# Tuning an antibody Fv against an HTH cro/C1-type protein

Target, an HTH cro/C1-type domain-containing protein from Oscillospiraceae: MKKEIRIPAYKRIWCKIRYYQQLNDITNETLAKYLNISVRTLSTYDKDAKNLTLGSIDGFLYNTGLSLEQLNTL

Starting Fv: VH: EVQLVESGGGLVQPGGSLRLSCVASGFTFSSSDMNWVRQAPGKGLEWLSYIDSSGSSTYYADSVKGRFTISRDNAKNSMYLQMNSLRAEDTAVYYCVRRNLIIRPEKPRSLSQSWGQGTLVTVSS VL: DIVMTQSPLSLPVTPGEPASISCRSSQSLTSVNINFLDWYLQKPGQSPQLLIYLASKRFSGVPDRFSGSGSGTDFTLKISRVEAEDVGVYYCMQAWDDRTFGQGTRLEIK

Modelled complex:
Amino acid sequence: MKKEIRIPAYKRIWCKIRYYQQLNDITNETLAKYLNISVRTLSTYDKDAKNLTLGSIDGFLYNTGLSLEQLNTL
Amino acid sequence: EVQLVESGGGLVQPGGSLRLSCVASGFTFSSSDMNWVRQAPGKGLEWLSYIDSSGSSTYYADSVKGRFTISRDNAKNSMYLQMNSLRAEDTAVYYCVRRNLIIRPEKPRSLSQSWGQGTLVTVSS
Amino acid sequence: DIVMTQSPLSLPVTPGEPASISCRSSQSLTSVNINFLDWYLQKPGQSPQLLIYLASKRFSGVPDRFSGSGSGTDFTLKISRVEAEDVGVYYCMQAWDDRTFGQGTRLEIK
Repeated sequence: MKKEIRIPAYKRIWCKIRYYQQLNDITNETLAKYLNISVRTLSTYDKDAKNLTLGSIDGFLYNTGLSLEQLNTL
Repeated sequence: EVQLVESGGGLVQPGGSLRLSCVASGFTFSSSDMNWVRQAPGKGLEWLSYIDSSGSSTYYADSVKGRFTISRDNAKNSMYLQMNSLRAEDTAVYYCVRRNLIIRPEKPRSLSQSWGQGTLVTVSS
Repeated sequence: DIVMTQSPLSLPVTPGEPASISCRSSQSLTSVNINFLDWYLQKPGQSPQLLIYLASKRFSGVPDRFSGSGSGTDFTLKISRVEAEDVGVYYCMQAWDDRTFGQGTRLEIK
């Protein structure tokens, strides 16, 4: 197994979604609605976000008003 | 400067109803998520309810679910809490709260948080 | 529901001395290198105010004598030298799910 200095892109994006959520007081139910996933799936992505889709990310950006660049630079 | 002003508190009998208002100024209300937090006298804080900027998504703590309704009128810069079937344990100071990450070009991002002064609701026979 | 437990619940402190408040959660608040924990202070007669967010970041205007640390289920707020204006009730709050507060720690000057 390689060293852990590389962070997969889907993990970095998921971290920024959770970071934004916490800073803006967004509830888990609302976050799941924005991403068009279940609340249970949030916990799945906290462990491994490899199945996070661009469709879910687009739903989050649409509902929060963020651009992808803004999200990526949080 | 941001201001949040709650109103509508008072004395009400158990089983009664009351509507709280929060009037906001100093920021773009229609772009902000809003919250209610309450504190019973001599007790701790309870994060009670949330509404997103459009009003399409809401959240309620289990203690008030089914009895309280959060709403907003973005044209009036106002948020409301309709409280029905009130109980003695709903006696508290009710605060409106706003928390926002501010992202500006060429500036470090910053967190803003604002609380109103609170409005007292007393539920007593 | 995530239960937040603070200790001590009452903390008398001599001015100029350090203070430490513990907050423990019933499940981990750490994920993706983010600690979903905030600290608040409610001074007598005032609304609560944010002190620390993301477990360790000071909110704007909060003096450097306040610091936060911890991860997982164990978090600590420290005041390096307590001043008279620090009197009030300190709350930790989990921001992971449904935002719940600890019971509060009343800091008093003895």

The site centred on target Arg18, Tyr19, Gln22, Leu23 and Asn24 in a helix, the Asp25–Thr27 loop and the following helix, with Leu74 also in reach. Numbering is sequential along each chain and follows no antibody scheme. The structures and binding effects, however plausible, were computed and never measured.

## 1. Heavy-chain R99S/N100T/R109I

Arg99 hydrogen-bonded to target Gln22 and the Leu23 backbone and formed a salt bridge with Asp25. Asn100 grazed target Leu23 and Asn24, while Arg109 engaged Tyr19 and Leu74. Predicted binding was far weaker than for the starting design, with no reliable pose. Losing the arginines' contacts was a plausible cause, though no mutation was isolated.

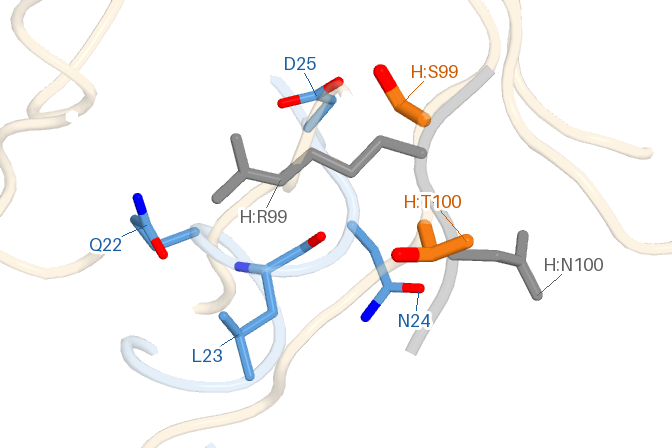
Heavy-chain R99S/N100T overlaid on the earlier pose (old side chains gray, new orange), with target Gln22–Asp25 in blue. In every panel, a dashed line is a polar contact in that particular model; the text counts only contacts that most of the models share.

## 2. Light-chain S31A

Ser31 only brushed target Asp46. The variant came out far behind in the prediction and could not be placed confidently. The hydroxyl may have mattered, but so faint a contact hardly explained the drop.

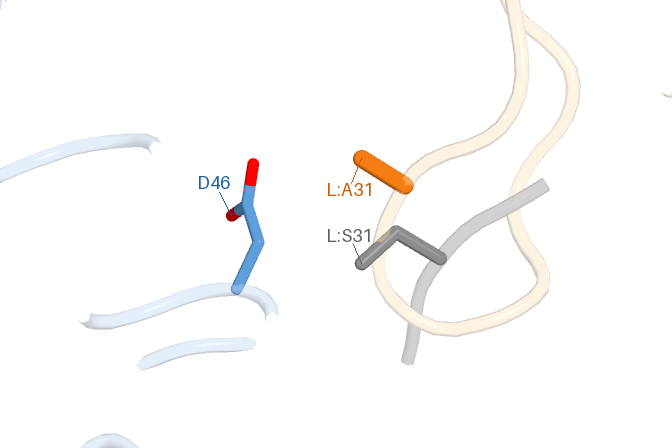
Light-chain S31A beside target Asp46.

## 3. Heavy-chain L111I

Leu111 rested against target Leu23. With isoleucine, the modelled interface deteriorated sharply and the pose became uncertain. Isoleucine is similarly hydrophobic, so its branching near the backbone may have fitted poorly.

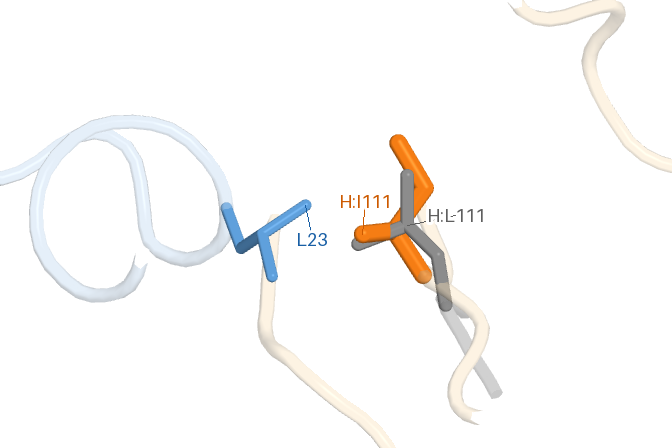
Heavy-chain L111I beside target Leu23.

## 4. Light-chain F36L

Phe36 lay against target Arg18 and Gln22. Predicted affinity decreased greatly, and no dependable pose emerged. A flat ring probably covered these long polar side chains better than leucine could.

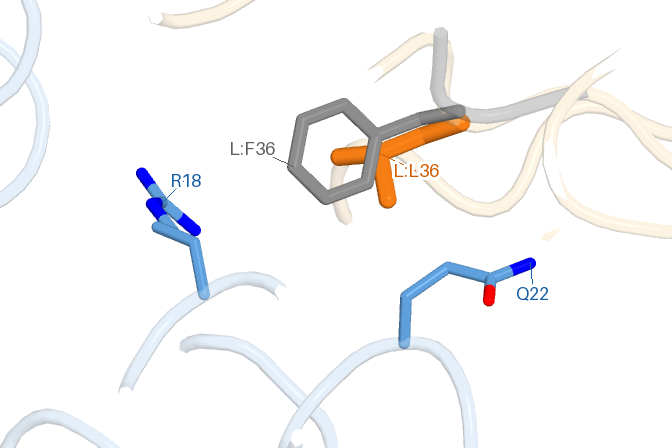
Light-chain F36L overlaid on the earlier pose, near target Arg18 and Gln22.

## 5. Light-chain Y53K

Framework Tyr53 pressed on target Leu23. Lysine was far inferior by the score, leaving the binding mode unresolved. A flexible, charged side chain was presumably a poor partner for leucine.

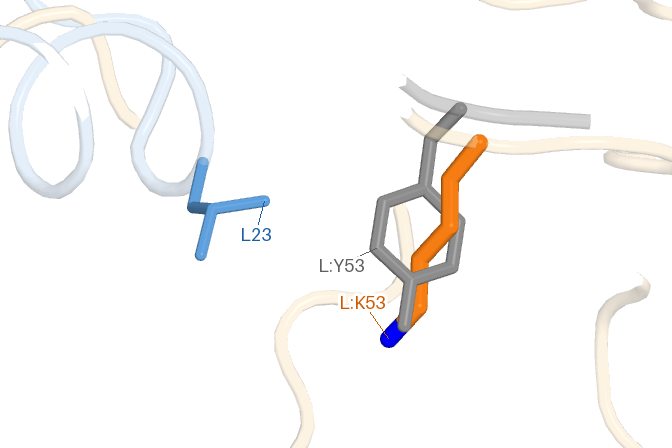
Light-chain Y53K overlaid on the earlier pose, near target Leu23.

## 6. Heavy-chain Y50I/L101E

Tyr50 covered target Ile26, Thr27 and Thr30. Leu101 met target Tyr20 and Leu23, and its backbone hydrogen-bonded to Asn24. Predicted binding was much weaker, without a trustworthy pose. The lost ring, the new charge beside hydrophobic residues, or both could have been responsible.

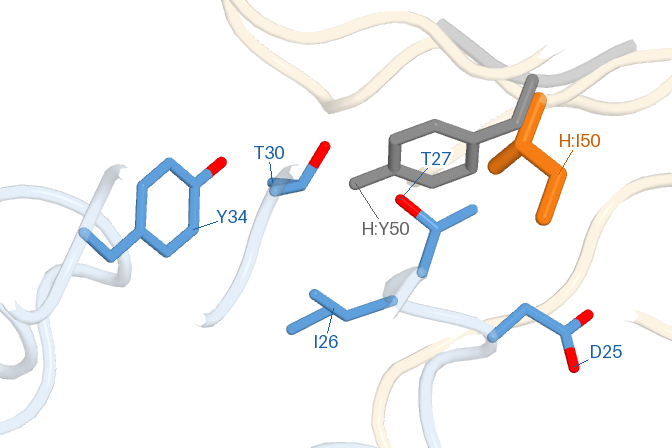
Heavy-chain Y50I overlaid on the earlier pose, near target Ile26, Thr27 and Thr30.

## 7. Heavy-chain N100L

Asn100 made only glancing contact with target Leu23 and Asn24. Predicted affinity decreased steeply, and the complex could not be modelled confidently. The contacts did not explain this, although asparagine may have helped shape CDR-H3.

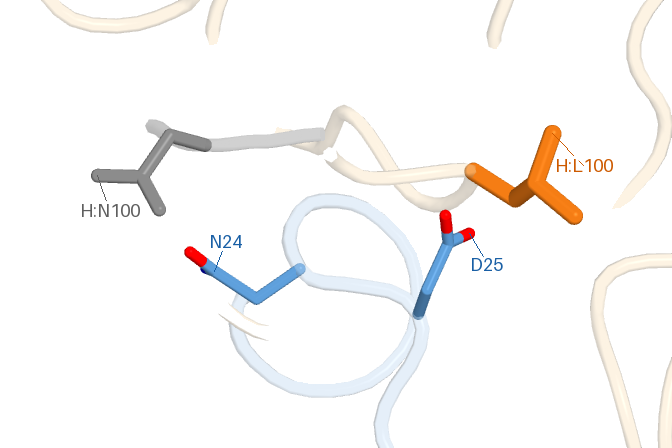
Heavy-chain N100L overlaid on the earlier pose, near target Asn24 and Asp25.

## 8. Heavy-chain R109K

Arg109 hydrogen-bonded to target Tyr19 and leaned on it and Leu74. Lysine came out far behind the starting design in the prediction, with no settled pose. Since the charge was preserved, arginine's reach or flat guanidinium group probably mattered.

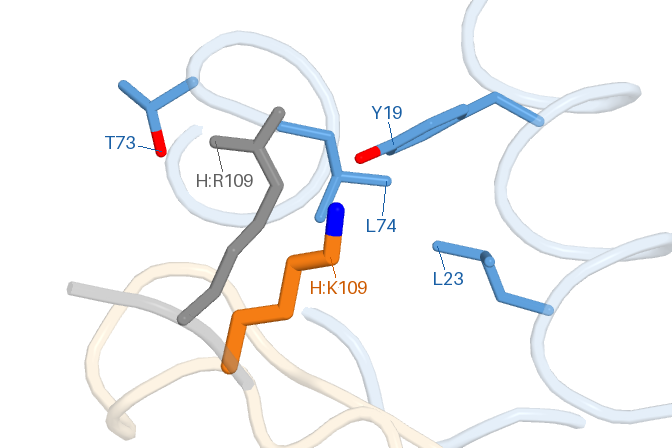
Heavy-chain R109K overlaid on the earlier pose, near target Tyr19 and Leu74.

## 9. Heavy-chain D33N/R99K/R104F

Asp33 skimmed target Asn24 and Ile26, Arg99 held Gln22, Leu23 and Asp25, and Arg104 had no lasting target contact. Predicted binding was far stronger, and this variant became the current lead.

Asn33 hydrogen-bonded to the target's Asn24 backbone. Lys99 kept the Leu23 packing and Asp25 salt bridge, bonded to the Gln22 backbone, and used its own backbone to bond to Asp25. Some packing on target Thr27, Thr30 and Leu74 was lost. Better hydrogen bonding around the helix end may have outweighed that loss, but no single mutation could be credited.

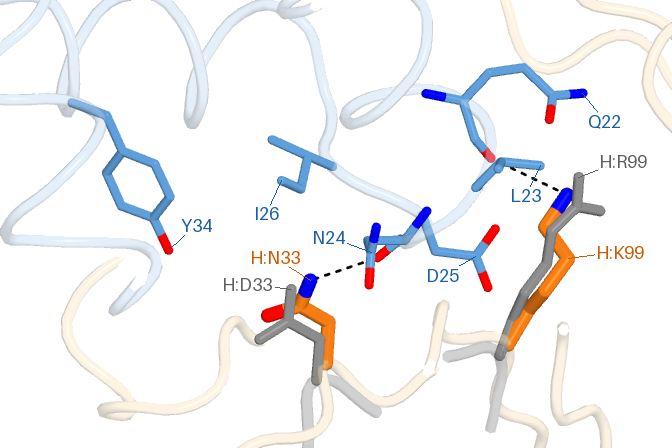
Heavy-chain D33N/R99K with target Gln22–Ile26 and Tyr34.

## 10. Heavy-chain Y59L/E106P

Tyr59 grazed target Glu29, and Glu106 had no consistent target partner. The modelled interface improved, making this the current lead.

Leu59 lightly touched target Thr27 and Glu29, while Pro106 made no steady contact. Light-chain Ser31 gained packing on target Arg18, and the light-chain Asn35 backbone bonded to Gln22. Heavy-chain Tyr50 lost its Ile26 packing and Lys99 its Asp25 salt bridge. Proline may have stiffened CDR-H3, though its effect was not separated from leucine's.

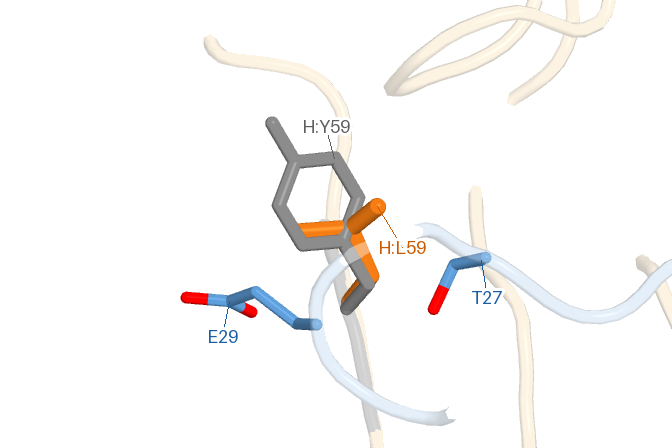
Heavy-chain Y59L with target Thr27 and Glu29.

## 11. Heavy-chain P105L / light-chain R99Q

Heavy-chain Pro105 brushed target Gln70, and light-chain Arg99 hydrogen-bonded to the target's Asp25 backbone. The pair was far inferior to the current lead by the score and gave no credible pose. A looser CDR-H3 or the loss of positive charge near Asp25 could explain it.

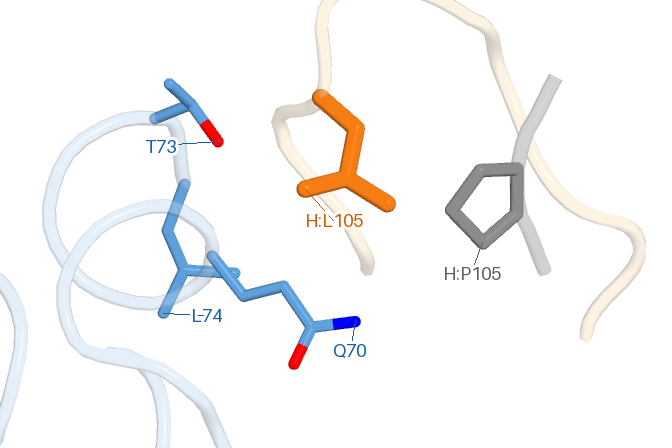
Heavy-chain P105L overlaid on the earlier pose, near target Gln70, Thr73 and Leu74.

## 12. Heavy-chain I103L

Ile103 just reached target Leu66, Gln70 and Leu74. Predicted affinity was essentially unchanged, so the current lead stayed. Leucine made the same faint contacts, suggesting that this edge accepted either shape.

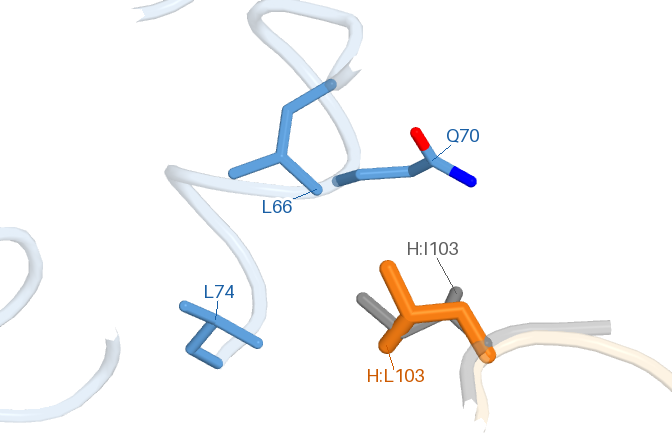
Heavy-chain I103L with target Leu66, Gln70 and Leu74.

## 13. Heavy-chain N33T/D52F / light-chain S31I

Heavy-chain Asn33 hydrogen-bonded to the target's Asn24 backbone, and Asp52 to target Tyr34. Light-chain Ser31 by now bonded to target Arg18 and Asp46. The modelled interface deteriorated severely, and the pose was unreliable. Replacing hydrogen-bonding groups with larger hydrophobic ones probably contributed, though the individual effects were unknown.

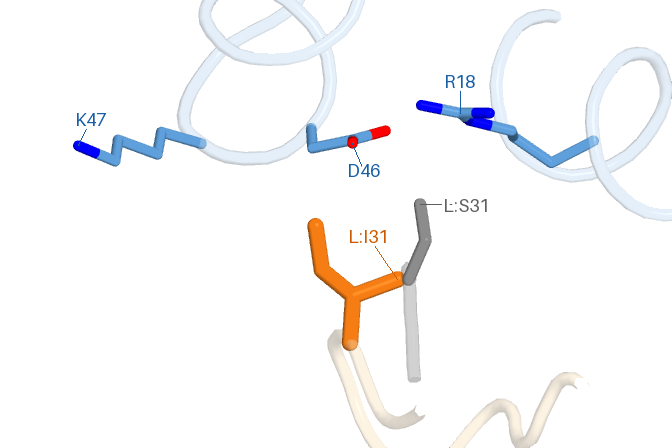
Light-chain S31I overlaid on the earlier pose, near target Arg18, Asp46 and Lys47.

## 14. Heavy-chain N100S/R109G/L111F

Asn100 skimmed target Leu23 and Asn24, and Leu111 sat against Leu23. Arg109 hydrogen-bonded to target Tyr19 and the Thr73 backbone and lay on Leu74. Predicted binding was far weaker. Ser100 and Phe111 kept their predecessors' contacts, whereas Gly109 kept none. That pointed to the missing arginine, consistent with trial 8, without clearing the other mutations.

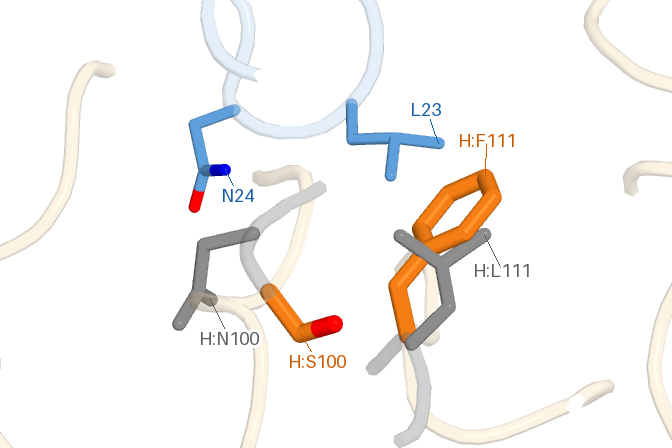
Heavy-chain N100S/L111F with target Leu23 and Asn24.

## 15. Light-chain D98P

Asp98, in CDR-L3, had no stable target contact. Proline came out ahead in the prediction and was carried into the current lead. It made no steady contact either, but neighbouring light-chain Trp96 gained packing on target Arg18, and Arg99 on Asp25. The benefit was probably indirect, through a more constrained loop or the removal of a negative charge.

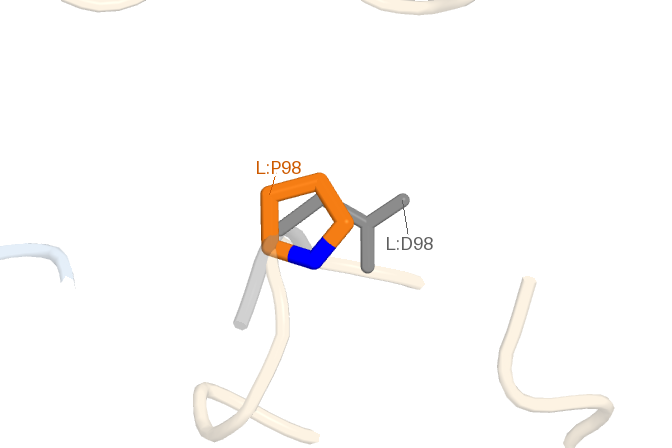
Light-chain D98P, with no target residue near enough to draw.

## 16. Heavy-chain D52S/R98K / light-chain L54I

Heavy-chain Asp52 hydrogen-bonded to target Tyr34, and Arg98 grazed Asp25. Light-chain Leu54 spanned target Tyr19, Gln22 and Leu23. Predicted affinity decreased sharply.

Ser52 and Lys98 had no persistent target contacts, and Ile54 retained only Tyr19. Heavy-chain Ser57 lost packing on target Thr30, and residue 99 of each chain lost a contact with Asp25. Shortening residue 52 and rebranching residue 54 may both have loosened the fit.

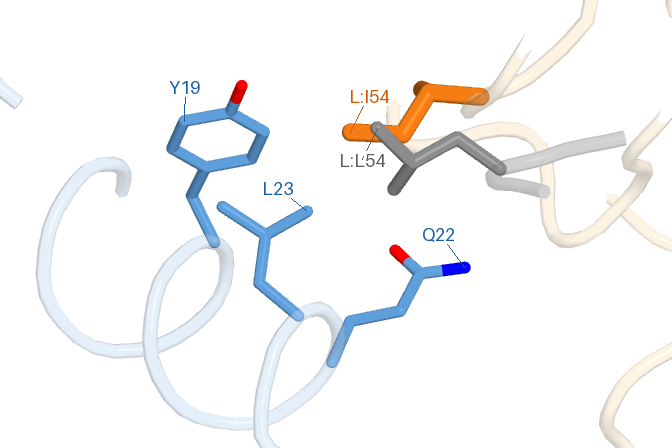
Light-chain L54I with target Tyr19, Gln22 and Leu23.

## 17. Heavy-chain I103L

In the current lead, Ile103 now rested on target Gln70. The variant came out about level in the prediction and was not kept. Leucine only brushed target Leu66, Gln70 and Leu74, so the closer packing apparently added little.

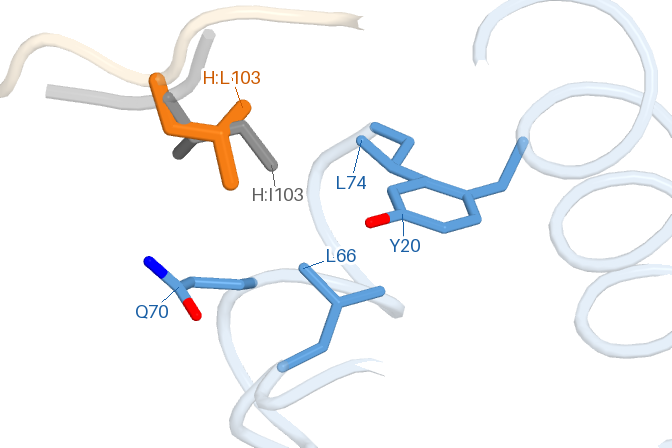
Heavy-chain I103L with target Tyr20, Leu66, Gln70 and Leu74.

## The best design and what the predictions favored

The best design, from trial 15, carried heavy-chain D33N/Y59L/R99K/R104F/E106P and light-chain D98P. Its interface was modelled confidently, and its predicted binding was far stronger than the starting design's.

Final Fv: VH: EVQLVESGGGLVQPGGSLRLSCVASGFTFSSSNMNWVRQAPGKGLEWLSYIDSSGSSTLYADSVKGRFTISRDNAKNSMYLQMNSLRAEDTAVYYCVRKNLIIFPPKPRSLSQSWGQGTLVTVSS VL: DIVMTQSPLSLPVTPGEPASISCRSSQSLTSVNINFLDWYLQKPGQSPQLLIYLASKRFSGVPDRFSGSGSGTDFTLKISRVEAEDVGVYYCMQAWDPRTFGQGTRLEIK

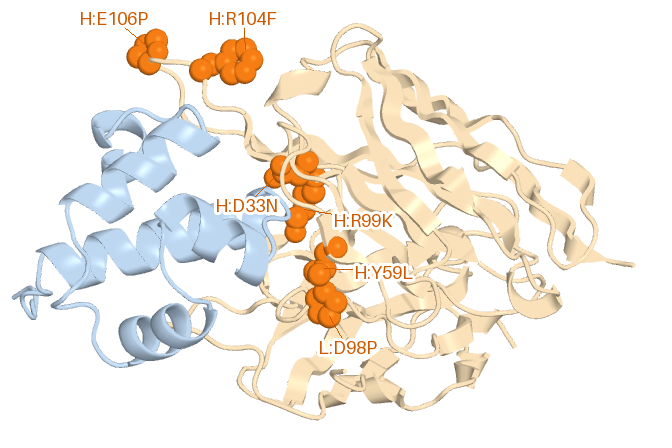
The final complex, with the target pale blue, the binder pale orange and mutated side chains as orange spheres.

The predictions favored hydrophobic and aromatic cover over target Arg18, Tyr19, Gln22 and Leu23, supplied by light-chain Phe36, Tyr53 and Leu54 and heavy-chain Leu101 and Leu111. In the best model, heavy-chain Lys99 and light-chain Arg99 met target Asp25 with positive charges. Small polar side chains supplied hydrogen bonds: heavy-chain Asn33 to the target's Asn24 backbone, heavy-chain Asp52 to Tyr34, and light-chain Ser31 to Arg18 and Asp46. The predictions also favored arginine at heavy-chain 109 and, despite little or no direct contact, heavy-chain Asn100 and light-chain Pro98.

They argued against replacing the hydrophobic partners of target Leu23 with charged residues, or stripping away polar contacts. Even conservative swaps such as heavy-chain L111I or R109K were costly, whereas peripheral heavy-chain 103 accepted either isoleucine or leucine.